Fitting a nanobody to a bacterial DUF2249 protein

How can a binder cover exposed aromatic rings while satisfying the charged groups beside them? That is the problem at this site on a bacterial DUF2249 domain-containing protein, where a helix bearing lysine and tyrosines adjoins strands bearing glutamates and tryptophans. All structures here are computed, so every effect on binding is a prediction, not a measurement.

Target sequence: MSTELDVRQEPPARRHQLIFETWNRLTPGDAFELVNDHDPKPLYYQFAAEHGGQFEWEPLEEGPETWRIRIARVAA

Starting nanobody: QVQLQESGGGLVQAGGSLRLSCTTSGFTSSILYVSWFRQAPGEEREFVGRIYELSGRARYADSVKGRFTISRDNAKNTFYLQMNSLKTEDTAVYYCAARDISTRETYWGQGTQVTVSS

Modelled complex:
Amino acid sequence: MSTELDVRQEPPARRHQLIFETWNRLTPGDAFELVNDHDPKPLYYQFAAEHGGQFEWEPLEEGPETWRIRIARVAA
Amino acid sequence: QVQLQESGGGLVQAGGSLRLSCTTSGFTSSILYVSWFRQAPGEEREFVGRIYELSGRARYADSVKGRFTISRDNAKNTFYLQMNSLKTEDTAVYYCAARDISTRETYWGQGTQVTVSS
Repeated sequence: MSTELDVRQEPPARRHQLIFETWNRLTPGDAFELVNDHDPKPLYYQFAAEHGGQFEWEPLEEGPETWRIRIARVAA
Repeated sequence: QVQLQESGGGLVQAGGSLRLSCTTSGFTSSILYVSWFRQAPGEEREFVGRIYELSGRARYADSVKGRFTISRDNAKNTFYLQMNSLKTEDTAVYYCAARDISTRETYWGQGTQVTVSS
């Protein structure tokens, strides 16, 4: 089961920290669902640059108000 | 502009195998995954599987898991759907589609007919 991380009530500066803390806690093979109030496209590119080949990104809802992405950590 | 073209469809007997190809052009680093879908007459389009560009891993619908395999060539110009142990219920038009995260567009091929006879 995927854990949900809803950052919509968090200040923008804290969202990045919470997302990467959640990512760092994932066991390879596990995933979480990010719920955000705007397009997380910049985050995708950061994951691609820092964790390319180690993550999968599945858009589940694409706005305009709610953005939900399943972020999975690929087994090493 | 991303363009996709399917090929390899045809008539095959139940229990047989068929490999579909999806030839691509215009791919950029913003392509998230390539998916295969199918649509039988009178039914909604059904997800078959997808391969993620960065990880190279594929995921499958339960109805085809263990029978179908998605792969790509080293140049990443062509994606394949290997279909084994085909059943009559696999009869459909098969589509490949690419998801571009930058534009949020999904680019579709034209479809290729697969007919599985008993």

Numbering is sequential along each chain and follows no antibody scheme. At the start, the binder's CDR1 loop rests on target Y44, W57 and P59, CDR2 lies along target E56 and E58, and CDR3 reaches target D39, K41, Y44 and E62. Each step makes a substitution in the baseline, the best design so far, and is judged against it.

Step 1 makes S102->N in CDR3, and the predicted effect is positive. Asparagine keeps the backbone hydrogen bond to target K41, and it also hydrogen-bonds to and lies against target Y45. Its longer amide side chain probably reaches a partner that serine cannot. N102 joins the baseline.

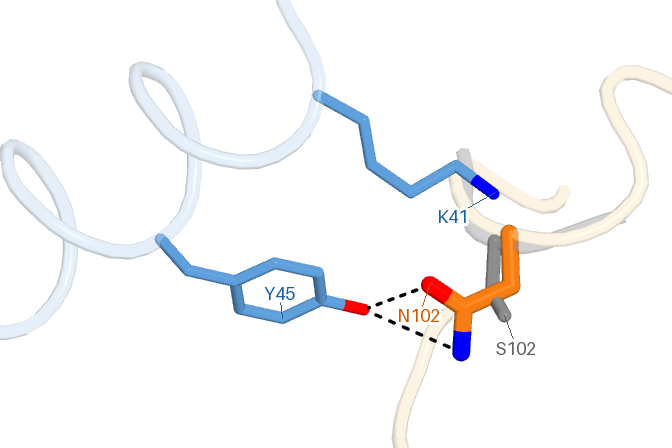
Binder S102->N beside target K41 and Y45, with the old side chain gray, the new one orange and target residues blue. These views use one predicted model apiece and draw its polar contacts as dashes; the text goes by what most predictions agree on, which may be fewer bonds.

In step 2, R99->K in CDR3 has a positive predicted effect. Both side chains form a salt bridge with target E62, and binder R104 now settles against that glutamate too. The slimmer lysine may leave its neighbor more room, though the contacts offer no clear explanation. K99 is kept.

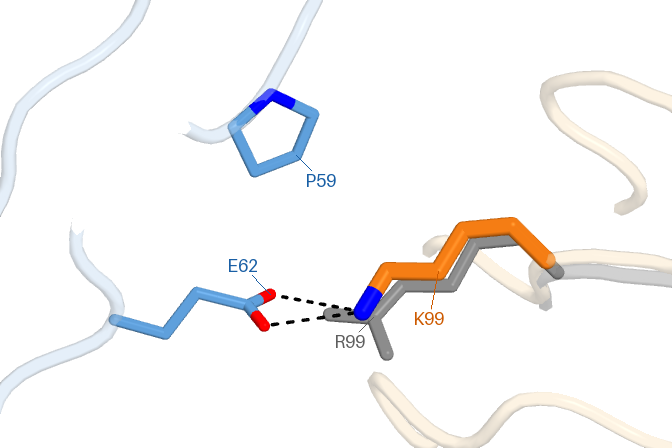
Binder R99->K with target P59 and E62.

Step 3 tries I101->W in CDR3, with a strongly negative predicted effect. Isoleucine sits against target Y44 and W57, whereas the tryptophan variant cannot be placed reliably on the target. The indole may be too large for the space. I101 stays.

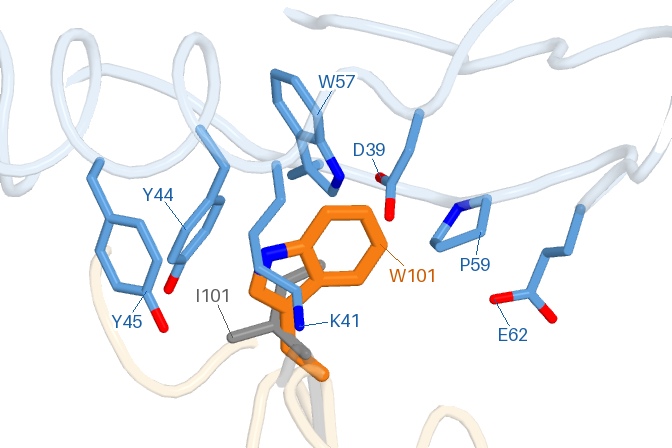
Binder I101->W among target residues including K41, Y44, Y45 and W57.

For step 4, Y52->K in CDR2, the predicted effect is strongly negative. Tyrosine lies on target E56 and hydrogen-bonds to target E58. Lysine only grazes this strand, and the salt bridge from binder R50 to target E58 disappears. A complementary charge seems a poor trade for the ring, and the baseline stands.

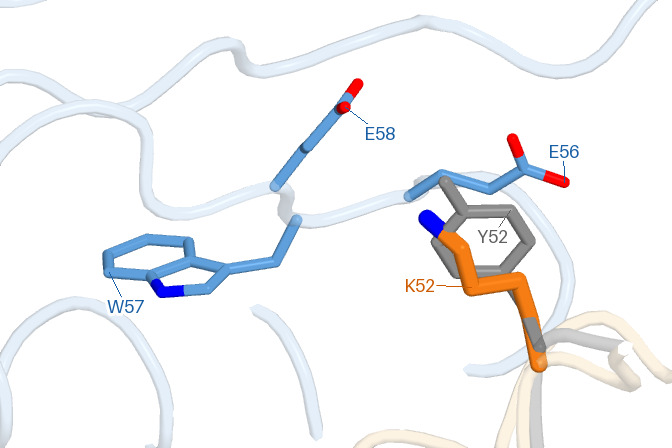
Binder Y52->K near target E56, W57 and E58.

Step 5 introduces L32->I in CDR1, and the predicted effect is positive. Isoleucine keeps target Y44 and P59 but gives up target W57. Meanwhile, binder Y33 comes to rest on target E58, and binder R59 switches its salt bridge from target E56 to E58. Branching nearer the backbone may seat the surrounding residues better. I32 is carried forward.

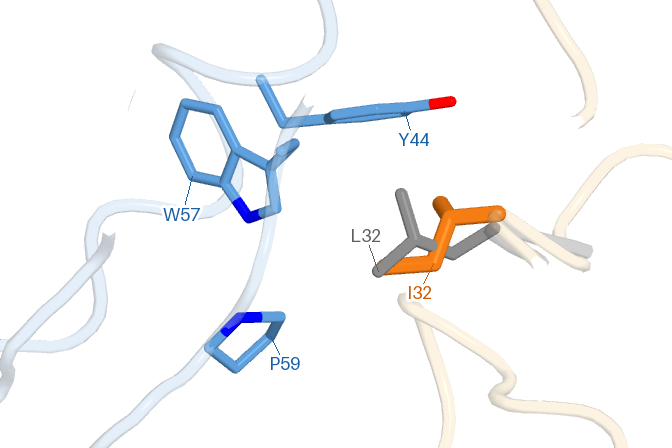
Binder L32->I with target Y44, W57 and P59.

N102->P in CDR3, step 6, has a large negative predicted effect. Proline makes a backbone hydrogen bond to target K41, but it has no polar side chain to replace asparagine's bond to target Y45. That loss, perhaps with a stiffened loop, is the likely cost. N102 remains.

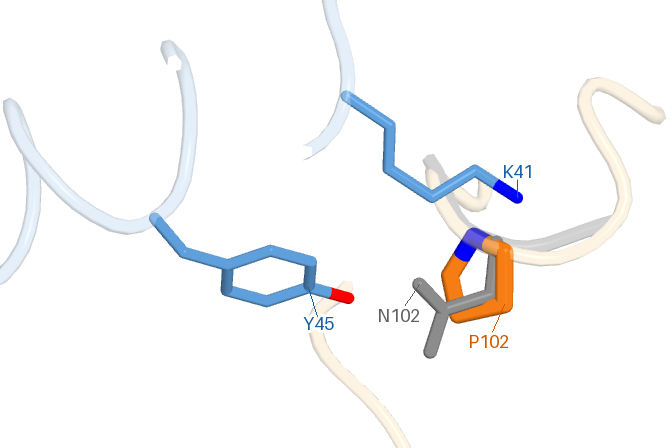
Binder N102->P beside target K41 and Y45.

Step 7 repeats Y52->K on the baseline that now carries I32, and the predicted effect is again strongly negative. This time lysine does form a salt bridge with target E56, while tyrosine's hydrogen bond to target E58 and binder Y33's contact there are lost. Even a paired charge apparently cannot replace the ring, so lysine is discarded.

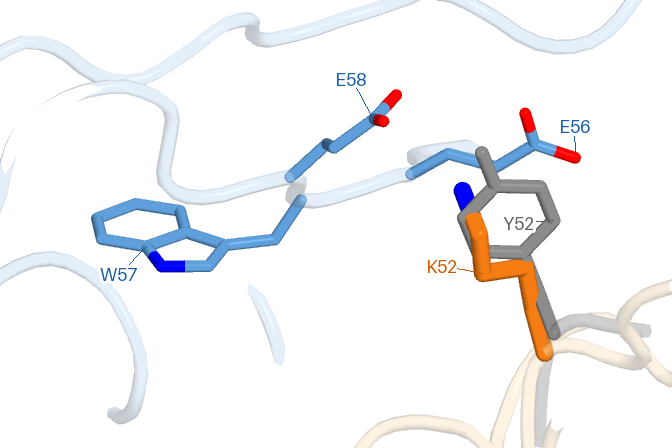
Binder Y52->K in step 7, with target E56, W57 and E58.

With S55->Y in CDR2, step 8 gives a strongly negative predicted effect. Serine tucks against target E56 and hydrogen-bonds to it. The tyrosine variant yields no trustworthy bound arrangement, so crowding by the ring is only a plausible guess. S55 is retained.

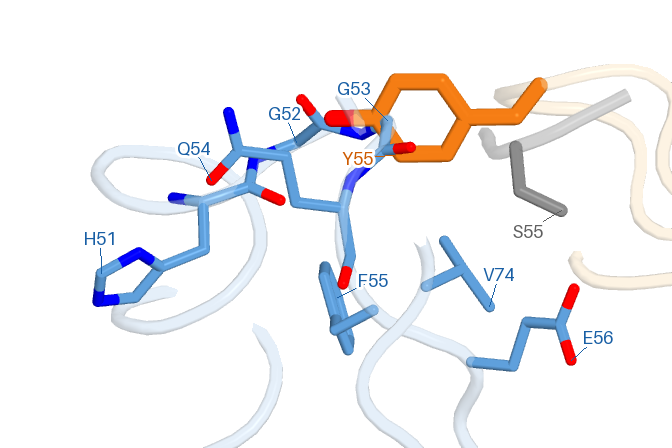
Binder S55->Y laid onto the earlier design's pose, near target G53, Q54, F55 and E56.

Step 9 is Y33->M in CDR1, and its predicted effect is negative. Either residue touches target E58, but with methionine the salt bridge from binder R59 moves from target E58 back to E56. A flat ring may organize this patch better than a flexible chain. The baseline keeps Y33.

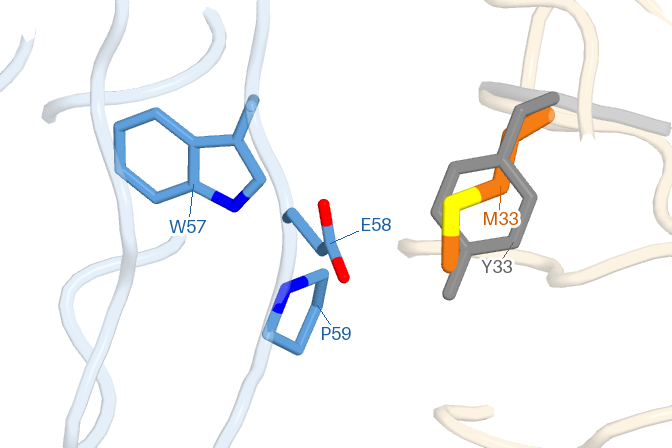
Binder Y33->M with target W57, E58 and P59.

The predicted effect of step 10, R50->H in CDR2, is negative. Arginine forms a salt bridge with target E58, which histidine hardly reaches. Histidine is shorter and mostly uncharged at neutral pH, so it probably lacks both the length and the charge for this role. R50 stays.

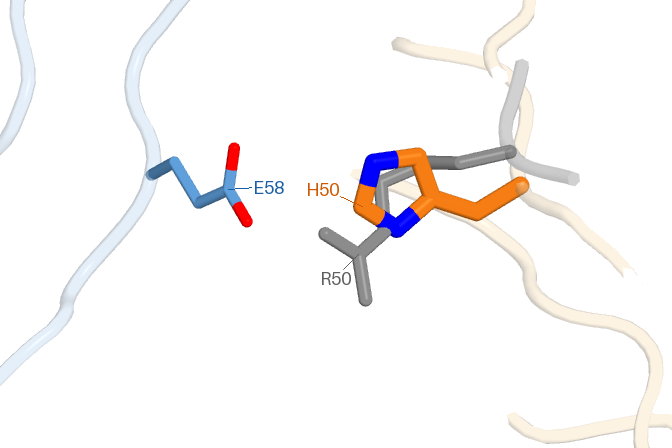
Binder R50->H and target E58.

Step 11 makes Y52->F in CDR2, for a positive predicted effect. Removing the hydroxyl ends the hydrogen bond to target E58, but the ring now lies against both target E56 and E58. Read alongside the lysine results, this suggests that the ring is what matters: glutamates have methylene groups that a nonpolar surface can cover. F52 enters the baseline.

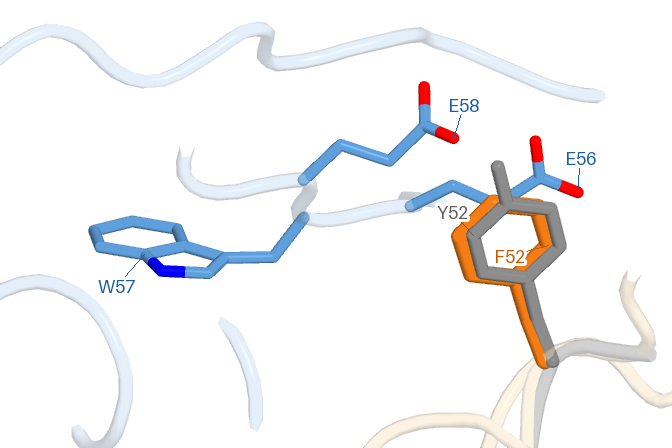
Binder Y52->F near target E56, W57 and E58.

In step 12, E53->W in CDR2, the predicted effect is essentially neutral. Neither side chain makes lasting contact with the target, which probably explains why so large a chemical change is tolerated. Contacts shift elsewhere without a net benefit, and E53 remains.

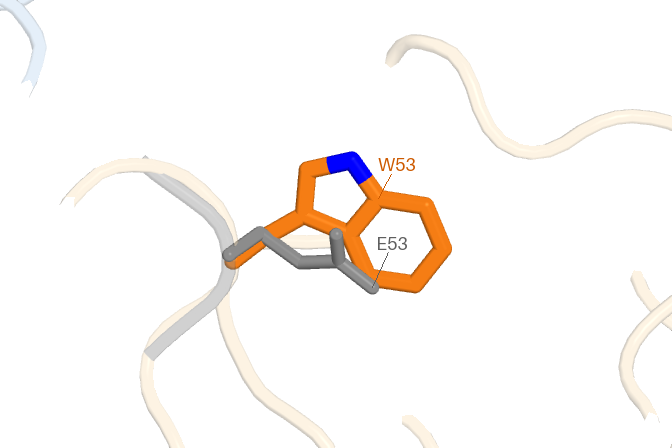
Binder E53->W, with no target residue close enough to be drawn.

Step 13 tries I101->Y in CDR3, and the predicted effect is strongly negative. Tyrosine keeps isoleucine's contacts with target K41, Y44 and W57, adds target P59, and hydrogen-bonds to target D39 and W57. Binder S55 and K99 lose some packing, but the contacts do not explain so large a setback. Together with the tryptophan result, it suggests that large aromatics fit poorly here. I101 is retained.

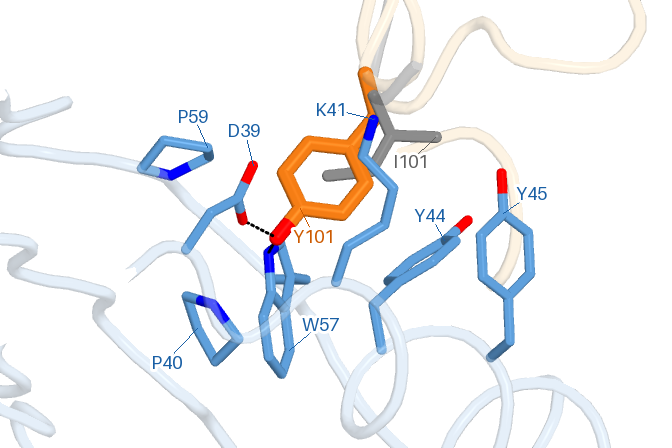
Binder I101->Y among target residues including D39, K41, Y44, W57 and P59.

A large negative predicted effect follows from S55->D in CDR2 at step 14. Serine hydrogen-bonds to target E56, while the aspartate variant finds no dependable placement. Repulsion between carboxylates is a reasonable inference, and since tyrosine also fares badly, the position seems to suit a small, neutral residue. The baseline is unchanged.

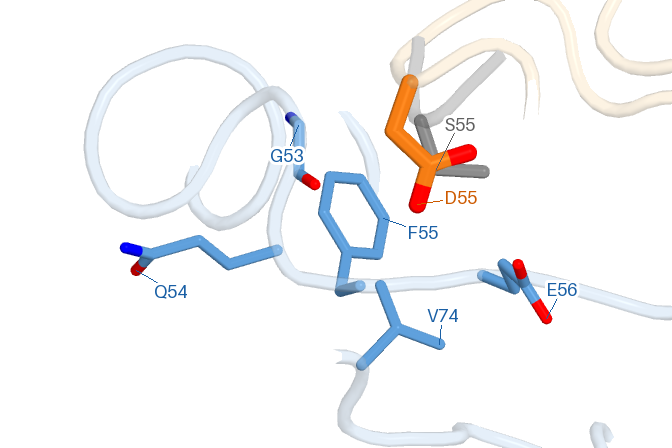
Binder S55->D laid onto the earlier design's pose, near target G53, E56 and V74.

Step 15 introduces R57->S in CDR2, with a positive predicted effect. Arginine touches target V74 and hydrogen-bonds to the backbone of target A75. Serine keeps the V74 contact and bonds to target E56 instead, as binder S55 lets go of that glutamate. Binder F52 gains contact with target W57, and binder L54 with target G52, suggesting that the shorter side chain lets the loop settle closer. S57 is adopted.

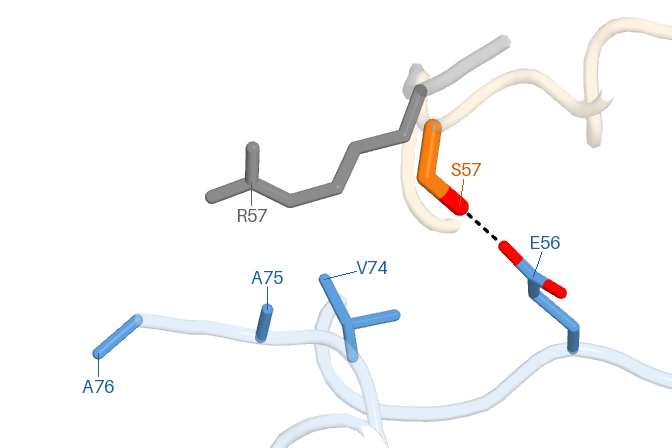
Binder R57->S with target E56, V74, A75 and A76.

For I32->Y in CDR1, step 16, the predicted effect is negative. Tyrosine keeps target Y44 and P59 and adds target W57, but binder N102 loses its hydrogen bonds to target K41 and Y45. The extra bulk may nudge CDR3 away from the helix. I32 stays.

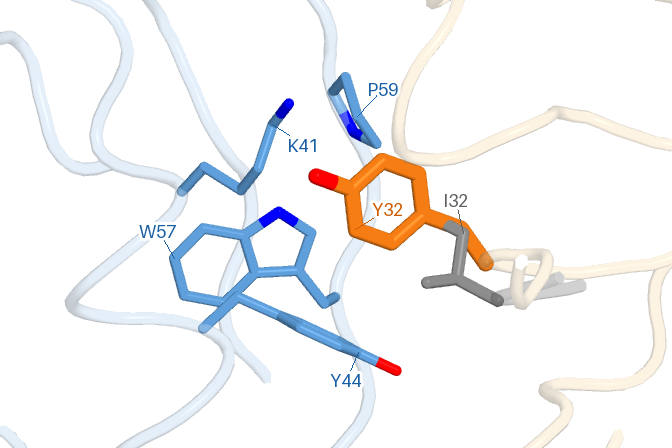
Binder I32->Y with target K41, Y44, W57 and P59.

The best design overall is the one from step 15, combining L32->I, Y52->F, R57->S, R99->K and S102->N. It is predicted to be far better than the starting nanobody, and its interface is modeled with confidence.

Final sequence: QVQLQESGGGLVQAGGSLRLSCTTSGFTSSIIYVSWFRQAPGEEREFVGRIFELSGSARYADSVKGRFTISRDNAKNTFYLQMNSLKTEDTAVYYCAAKDINTRETYWGQGTQVTVSS

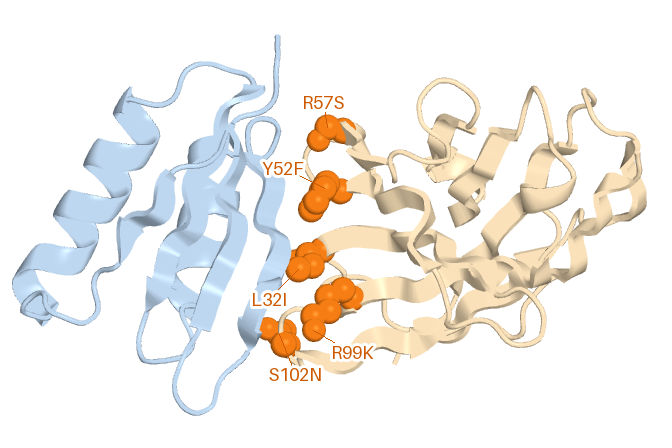
The whole final complex, with the target pale blue, the binder pale orange and side chains that differ from the start as orange spheres.

Along the target's acidic strand, the predictions favor aromatic rings at binder positions 33 and 52, with R50 and R59 supplying salt bridges to target E58. They favor small, neutral residues at binder positions 55 and 57, with S57 bonding to target E56. Around target Y44 they favor compact, branched side chains, binder I32 and I101, and an amide at binder position 102 to reach target Y45. Binder K99 pairs with target E62. Binder R104 pairs with target D39 and binder L54 covers target A48 and F55, although these positions, like 59, are never varied.

The predictions argue against large aromatics at binder positions 32 and 101, bulk or negative charge at 55, methionine at 33, histidine at 50 and proline at 102. They also argue against lysine at 52: acidic as this surface is, the favored design places its positive charges around a ring that covers the glutamates.